User: What surface does this minibinder cover on its target, a HIT domain-containing protein from Alphaproteobacteria?

Target: MARFDLDERLDADTLPGGMLQLCMLRVMDDARFDWIVMVPRRAGLSELHDLPPPLRAILMEEIVGVSDRLKAATAAKKINVAMFGNMVPQLHIHVIARHENDAAWPGGAVGFGTRAPMDEAARKEKLDRLMPVLRPGLNTGSPSALF

Starting binder: DKDELLEQLIANEILFGIDYFKGDKKGMQKIKDFLKQMFKNKDENKDLYVFVMKELTEYFFGEEDPTDEEFEKKVKEYGGSSKEYVNVLIKMLD

Modelled complex:
Amino acid sequence: MARFDLDERLDADTLPGGMLQLCMLRVMDDARFDWIVMVPRRAGLSELHDLPPPLRAILMEEIVGVSDRLKAATAAKKINVAMFGNMVPQLHIHVIARHENDAAWPGGAVGFGTRAPMDEAARKEKLDRLMPVLRPGLNTGSPSALF
Amino acid sequence: DKDELLEQLIANEILFGIDYFKGDKKGMQKIKDFLKQMFKNKDENKDLYVFVMKELTEYFFGEEDPTDEEFEKKVKEYGGSSKEYVNVLIKMLD
């Protein structure tokens, strides 16, 4: 029986952002964009149609919630939602706040240019700004409030 | 259900802690201590204990939404008692 493990490339390129009912939330380590990666916590998922219909419904509600809250938190012009599996086959959903002055406007952010990793202070700032808004019931970008 | 929502939020935070503190021994010790305390107090909050343990079982072993019977079967497989099983899960955080 296979267990859920986050793909090594996703793990390397993103920061821990929390958990929803179905999805692990990750924040892209990229100064250029406020960029969430949602990963359904089920083993063996590569395509959207691999999810049973009840889980697809939960996934859509989680995407909608993250999209709505991310737009509010960033004052974004648009939210982009995309799935690409050619390099990382594990099913994952990009939810990206877009501004007319962002690095890639009006094109897509996925695959654009070179990721701009943040230093520790910038990582903390972004997690503290975004994750309390995207996760229900908690006010920090770290788990320490519970422990 | 309000109680189930709270249980889900707590389970989500434990899983977040596991992800967040990966490679951080001091941070992971906080998660381990919380799990030990939850087990110690399980008779006072049995529903929370069972909910969290099922979520961890699903996370570590891929047991999709286990029933009570399936959860107890897993406990027997990995230790034979609730105490032994909690220690198995805590060791998996190493």

Model: The binder's first helix lies along the target's Pro16 to Gln21, a mostly nonpolar stretch, and reaches Arg26 and Arg135. Its first two helices meet the target's tail, which ends at Phe147, while the third helix and following loop face the target's Arg41 and Arg42. All structures and binding outcomes here are predictions from modelled interfaces, not measurements.

User: What does Leu9→Arg/Glu13→Ala/Phe34→Tyr/Glu58→Asp do to the binder?

Model: It ranks far worse, with no reliable pose, so the starting design stays. Alanine cannot keep Glu13's salt bridge to the target's Arg135, and Arg9 adds positive charge nearby. Either could hurt, but four simultaneous swaps leave the cause open.

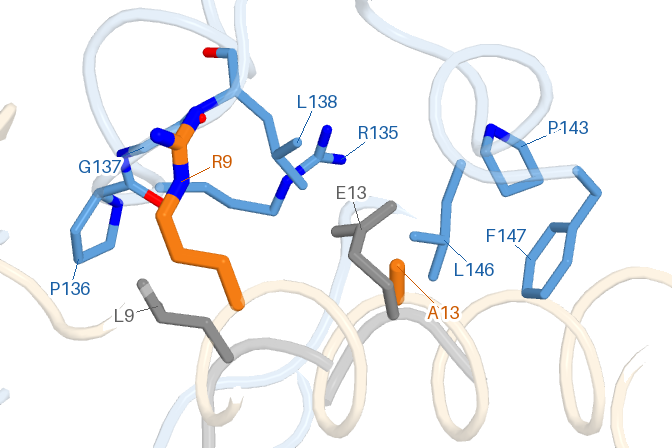
Glu13→Ala and Leu9→Arg overlaid on the earlier pose near Arg135, Pro136 and Leu138, with old side chains gray, new ones orange and target residues blue. The close-ups each come from a single predicted structure, whose polar contacts are dashed; a bond that most other predictions lack is treated as absent in the text.

User: How about Tyr59→Phe, in the third helix?

Model: This ranks better and becomes the best design so far. Both rings rest against the target's Arg41, so the contacts don't explain the gain. Perhaps the hydroxyl is partly buried without a good partner.

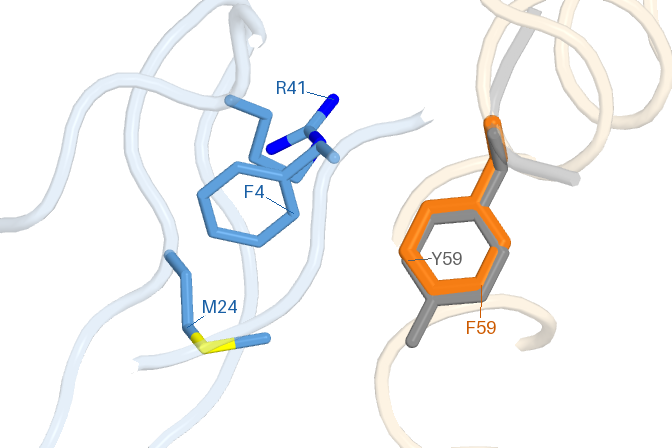
Tyr59→Phe beside the target's Phe4, Met24 and Arg41.

User: And Asn12→Asp, in the first helix?

Model: The variant ranks far worse and is dropped. Asn12 hydrogen-bonds to the backbone of the target's Met19 and lies against Met19 and Leu20. Aspartate has a similar shape but is charged and lacks the amide's hydrogen-bond donor, which may be why no convincing pose emerges.

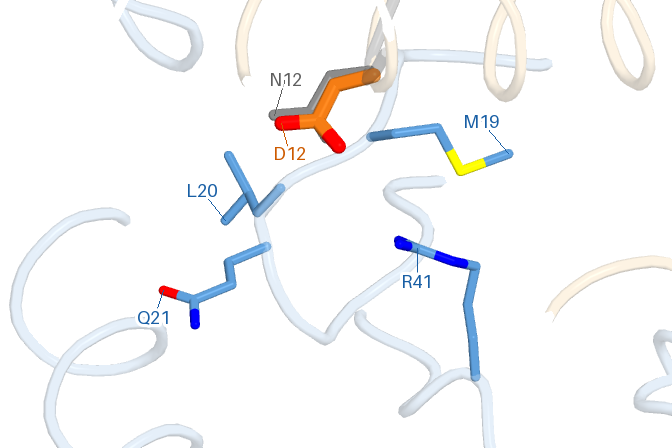
Asn12→Asp overlaid on the earlier pose, with the target's Met19, Leu20 and Gln21.

User: What happens with Phe21→Met?

Model: It ranks worse, so phenylalanine stays. The ring sits against the target's Pro143, which methionine only grazes. A flat aromatic face probably covers proline better than a flexible chain does.

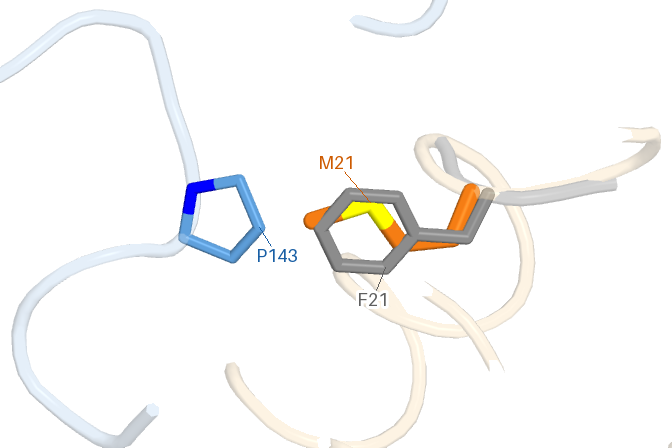
Phe21→Met next to the target's Pro143.

User: What about Tyr20→Phe, next door?

Model: That ranks far worse and is not kept. Tyr20 nestles against the target's Pro16, Ser142 and Pro143, and without its hydroxyl the binder has no dependable placement. The hydroxyl seems to matter here, though no hydrogen bond to the target shows why.

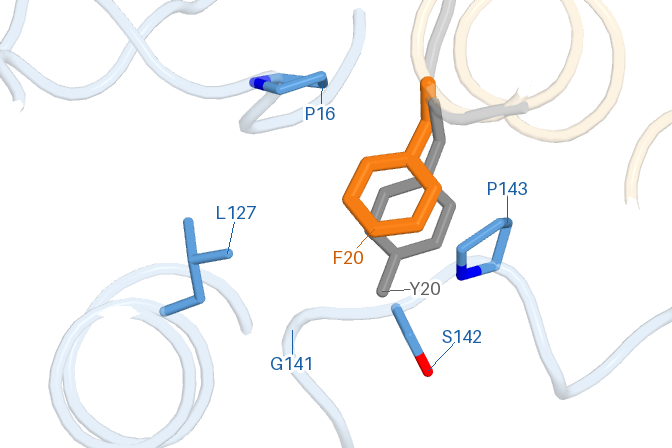
Tyr20→Phe overlaid on the earlier pose, among the target's Pro16, Ser142 and Pro143.

User: How does Leu15→His/Phe16→Trp/Glu55→Gly/Asp65→Pro fare?

Model: It ranks far worse, leaving the best design so far unchanged. His15 keeps leucine's contact with the target's Met19 and adds a hydrogen bond to Arg41, while Trp16 loses touch with the target's Pro16. The binder's Asn12 trades its bond to the Met19 backbone for one to Arg41. Gly55 and Pro65 make no lasting target contact. The larger ring may displace the first helix, and glycine may weaken the third, but neither is tested alone.

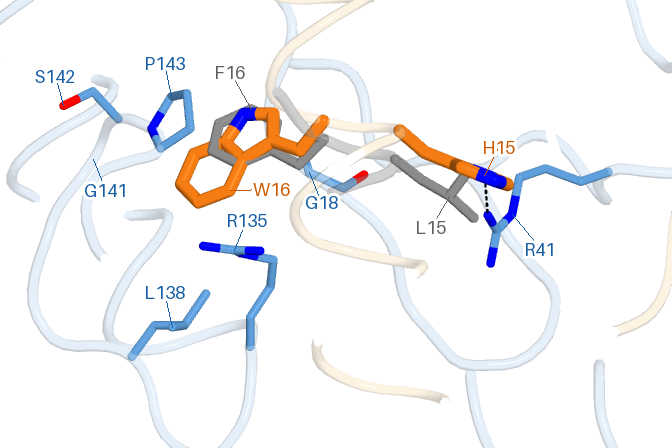
Phe16→Trp and Leu15→His with the target's Gly18, Arg41, Arg135 and Pro143.

User: And Phe34→Tyr/Glu64→Gln?

Model: The pair ranks better and is carried forward. In the second helix, Tyr34 keeps contact with the target's Phe147 but not Leu146. In the loop, Gln64 still leans on the target's Arg42 but gives up the salt bridge. These losses don't account for the improvement, and neither swap can be credited alone.

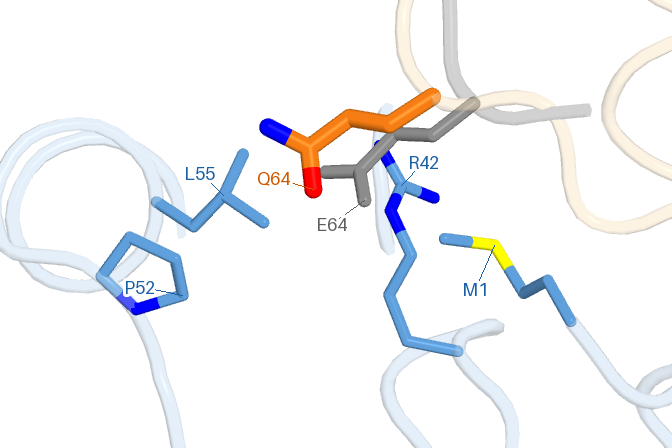
Glu64→Gln near the target's Met1, Arg42 and Leu55.

User: What comes of Phe21→Trp/Met38→Leu?

Model: This variant ranks worse and is set aside. Trp21 keeps the contact with the target's Pro143 and also reaches Phe147, while residue 38 makes no steady target contact in either form. The cost might lie in the binder's own packing, but the contacts don't reveal it.

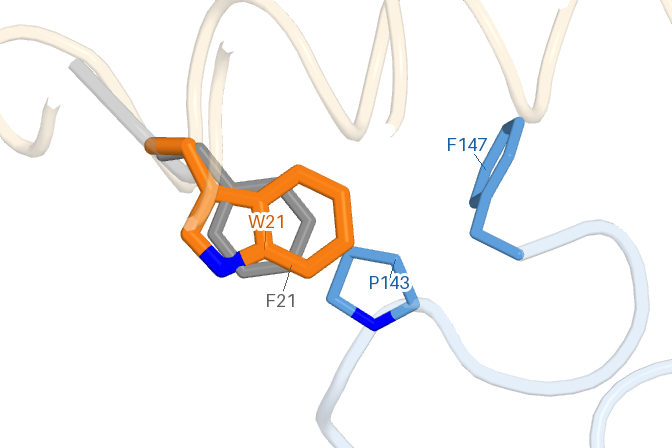
Phe21→Trp with the target's Pro143 and Phe147.

User: What does Asp65→Glu do in the loop?

Model: It ranks far worse, so aspartate remains. Asp65 has no stable contact with the target, and glutamate merely brushes the target's Arg42 and Leu55. That hardly explains so large a drop. The shorter side chain may help hold the loop's shape.

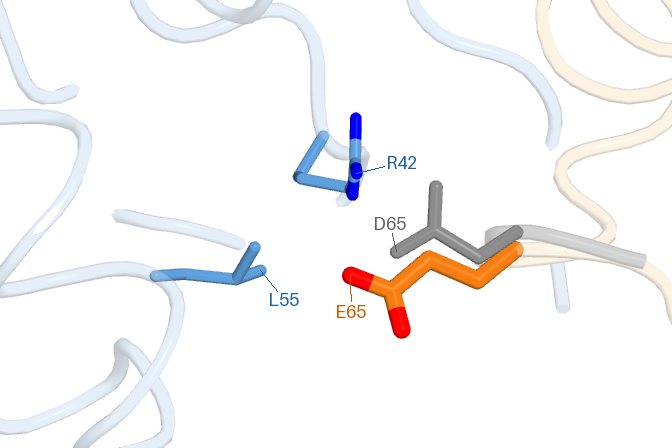
Asp65→Glu near the target's Arg42 and Leu55.

User: How about Phe21→Trp/Ile31→Val/Gln64→Asp/Met92→Glu?

Model: Together they rank better, giving a new best design so far. Trp21 leaves the target's Pro143, hydrogen-bonds to the Leu146 backbone and lies against Phe147, a bond that phenylalanine's ring cannot make. Residue 31 switches from the target's Phe147 to Leu146, and the binder's Phe16 and Tyr20 now meet Phe147 too. Asp64 restores a salt bridge to the target's Arg42, and Glu92, in the fifth helix, forms one with Arg3, which methionine scarcely reached.

The resettled tail and the charge pairs may both help. Since Trp21 also appears in a variant that ranks worse, any benefit from it may depend on the accompanying swaps.

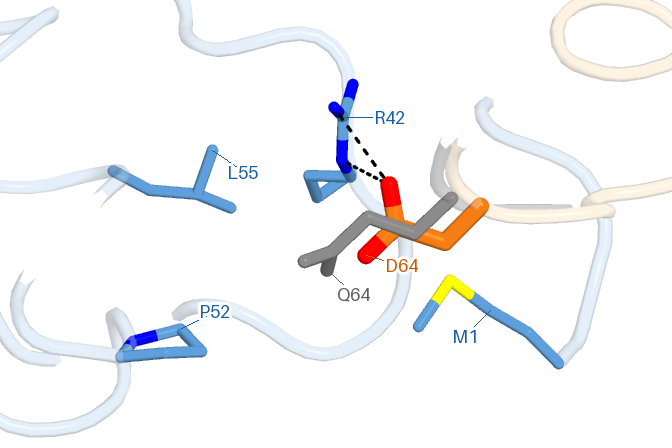
Gln64→Asp beside the target's Met1, Arg42 and Leu55.

User: And Leu15→Met/Phe16→Thr/Gly17→Val/Phe59→Leu?

Model: The result ranks far worse, lacks a credible pose and is discarded. The binder's Phe16 spreads over the target's Pro16 to Met19, plus Arg135 and Phe147, an area threonine is too small to cover. Val17 also adds bulk near Phe147, and Leu59 removes the ring on Arg41. Losing Phe16 is a plausible cause, though not an isolated one.

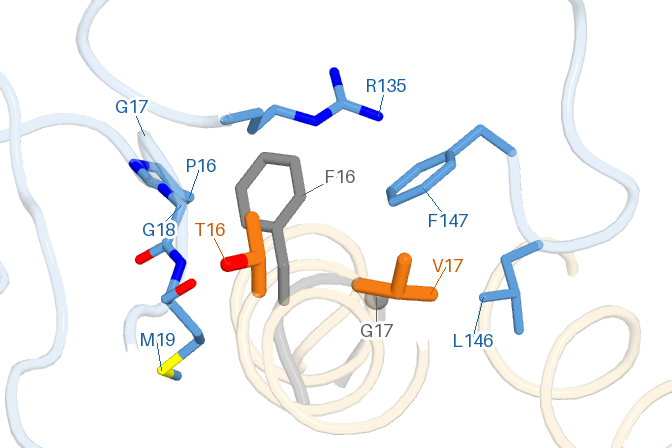
Phe16→Thr and Gly17→Val overlaid on the earlier pose, with the target's Pro16 to Met19, Arg135 and Phe147.

User: What about Tyr34→Trp?

Model: It ranks far worse, and tyrosine is retained. Tyr34 now rests on the target's Leu146, whereas the tryptophan variant cannot be placed with confidence. The wider ring may be a poor fit beside the tail.

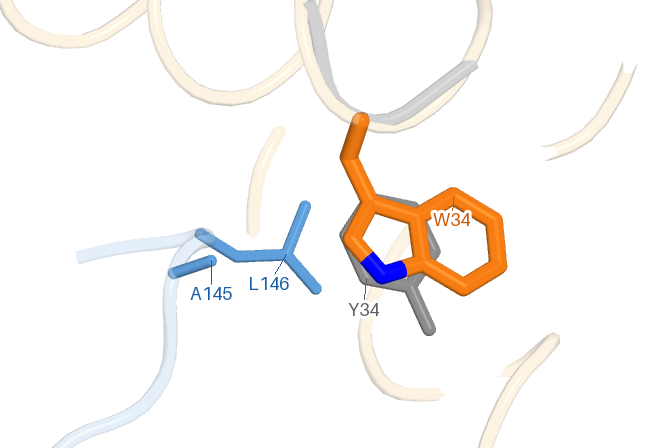
Tyr34→Trp overlaid on the earlier pose, next to the target's Ala145 and Leu146.

User: And the combination Tyr34→Trp/Glu55→Asp/Phe60→Leu/Asp64→Thr?

Model: This also ranks far worse and is dropped. Trp34 touches the target's Leu146 and Phe147, but the pose shifts, and the binder's Phe16 and Tyr20 lose Phe147. Thr64 forfeits the salt bridge to the target's Arg42, Asp55 falls short of Arg41, and Leu60 gains a backbone hydrogen bond to Arg3. Given its result alone, Trp34 is a likely contributor.

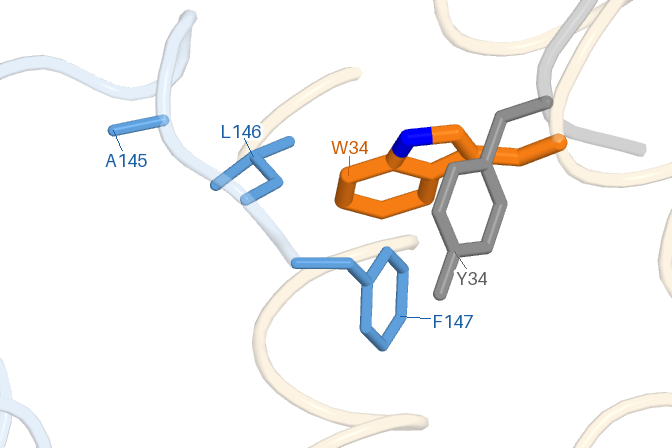
Tyr34→Trp with the target's Ala145, Leu146 and Phe147.

User: Where does Phe16→Trp/Asp19→Asn/Phe59→Met/Asp64→Glu land?

Model: It ranks far worse, with no trustworthy pose, and none of it is kept. Asn19 lacks the charge that pairs Asp19 with the target's Arg26, Trp16 enlarges a central contact, and Met59 removes the ring on Arg41. Glu64 could still pair with Arg42, as it does in the starting design. The swaps' individual effects can't be separated.

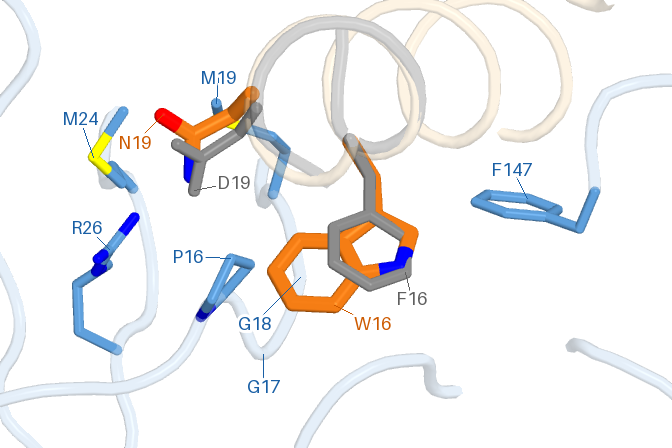
Phe16→Trp and Asp19→Asn overlaid on the earlier pose, near the target's Pro16, Met19, Met24 and Arg26.

User: What does Gln8→Asp/Glu58→Asp do?

Model: The pair ranks far worse, so both original residues stay. Asp58 keeps the salt bridge to the target's Arg42, but Asp8 loses glutamine's contact with Gln21, and the binder's Phe16 slips off Met19 and Phe147. Aspartate is shorter and less suited to helices than either residue it replaces, so both swaps could contribute.

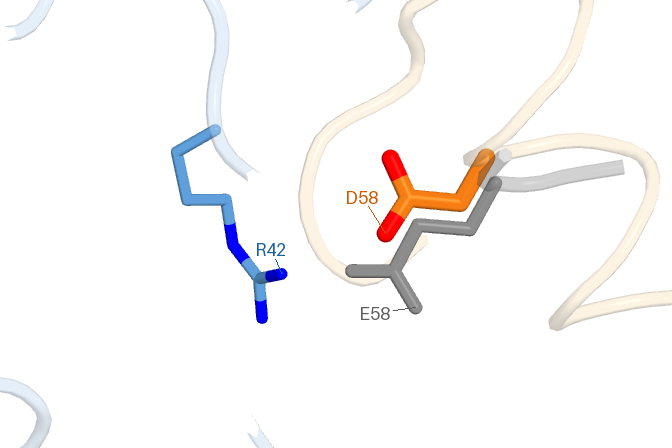
Glu58→Asp with the target's Arg42.

User: And Phe60→Leu on its own?

Model: It ranks about the same and is not adopted. Either side chain only skims the target's Arg3, and although the binder's Phe59 picks up a contact with Met19, no clear predicted gain follows.

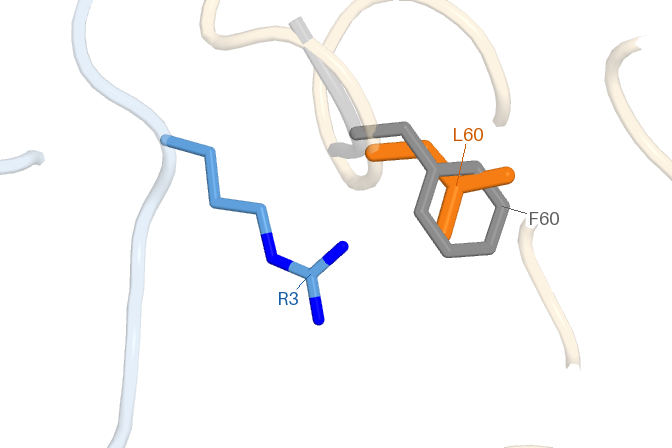
Phe60→Leu near the target's Arg3.

User: Which design comes out best overall?

Model: The one carrying Phe21→Trp/Ile31→Val/Phe34→Tyr/Tyr59→Phe/Glu64→Asp/Met92→Glu relative to the start. It ranks far better than the starting design, and its predicted interface is confident.

Final binder: DKDELLEQLIANEILFGIDYWKGDKKGMQKVKDYLKQMFKNKDENKDLYVFVMKELTEFFFGEDDPTDEEFEKKVKEYGGSSKEYVNVLIKELD

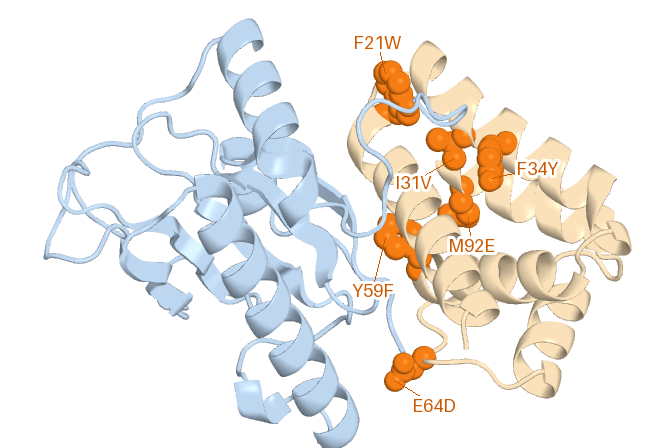
The final complex, with the target pale blue, the binder pale orange and side chains that differ from the start as orange spheres.

User: So what does this target want from a binder?

Model: The predictions favor a first helix with Asn12 bonding to the target's Met19 backbone, Leu15 against Met19, Phe16 across the Pro16 to Met19 stretch, and tyrosine at 20. The target's tail, Leu146 and Phe147, is held by the binder's Trp21, Lys30, Val31 and Tyr34, while Phe59 suits the target's Arg41.

Around these, acidic binder residues meet target arginines: Glu13 with Arg135, Asp19 with Arg26, Glu58 and Asp64 with Arg42, and Glu92 with Arg3. None of these bridges is tested alone, and the one at 64 is absent from a variant that ranks better.

The predictions most clearly disfavor aspartate at 12, phenylalanine at 20, tryptophan at 34 and glutamate at 65, and less strongly methionine at 21. Replacing Phe16 also looks risky, though that evidence comes only from combined swaps.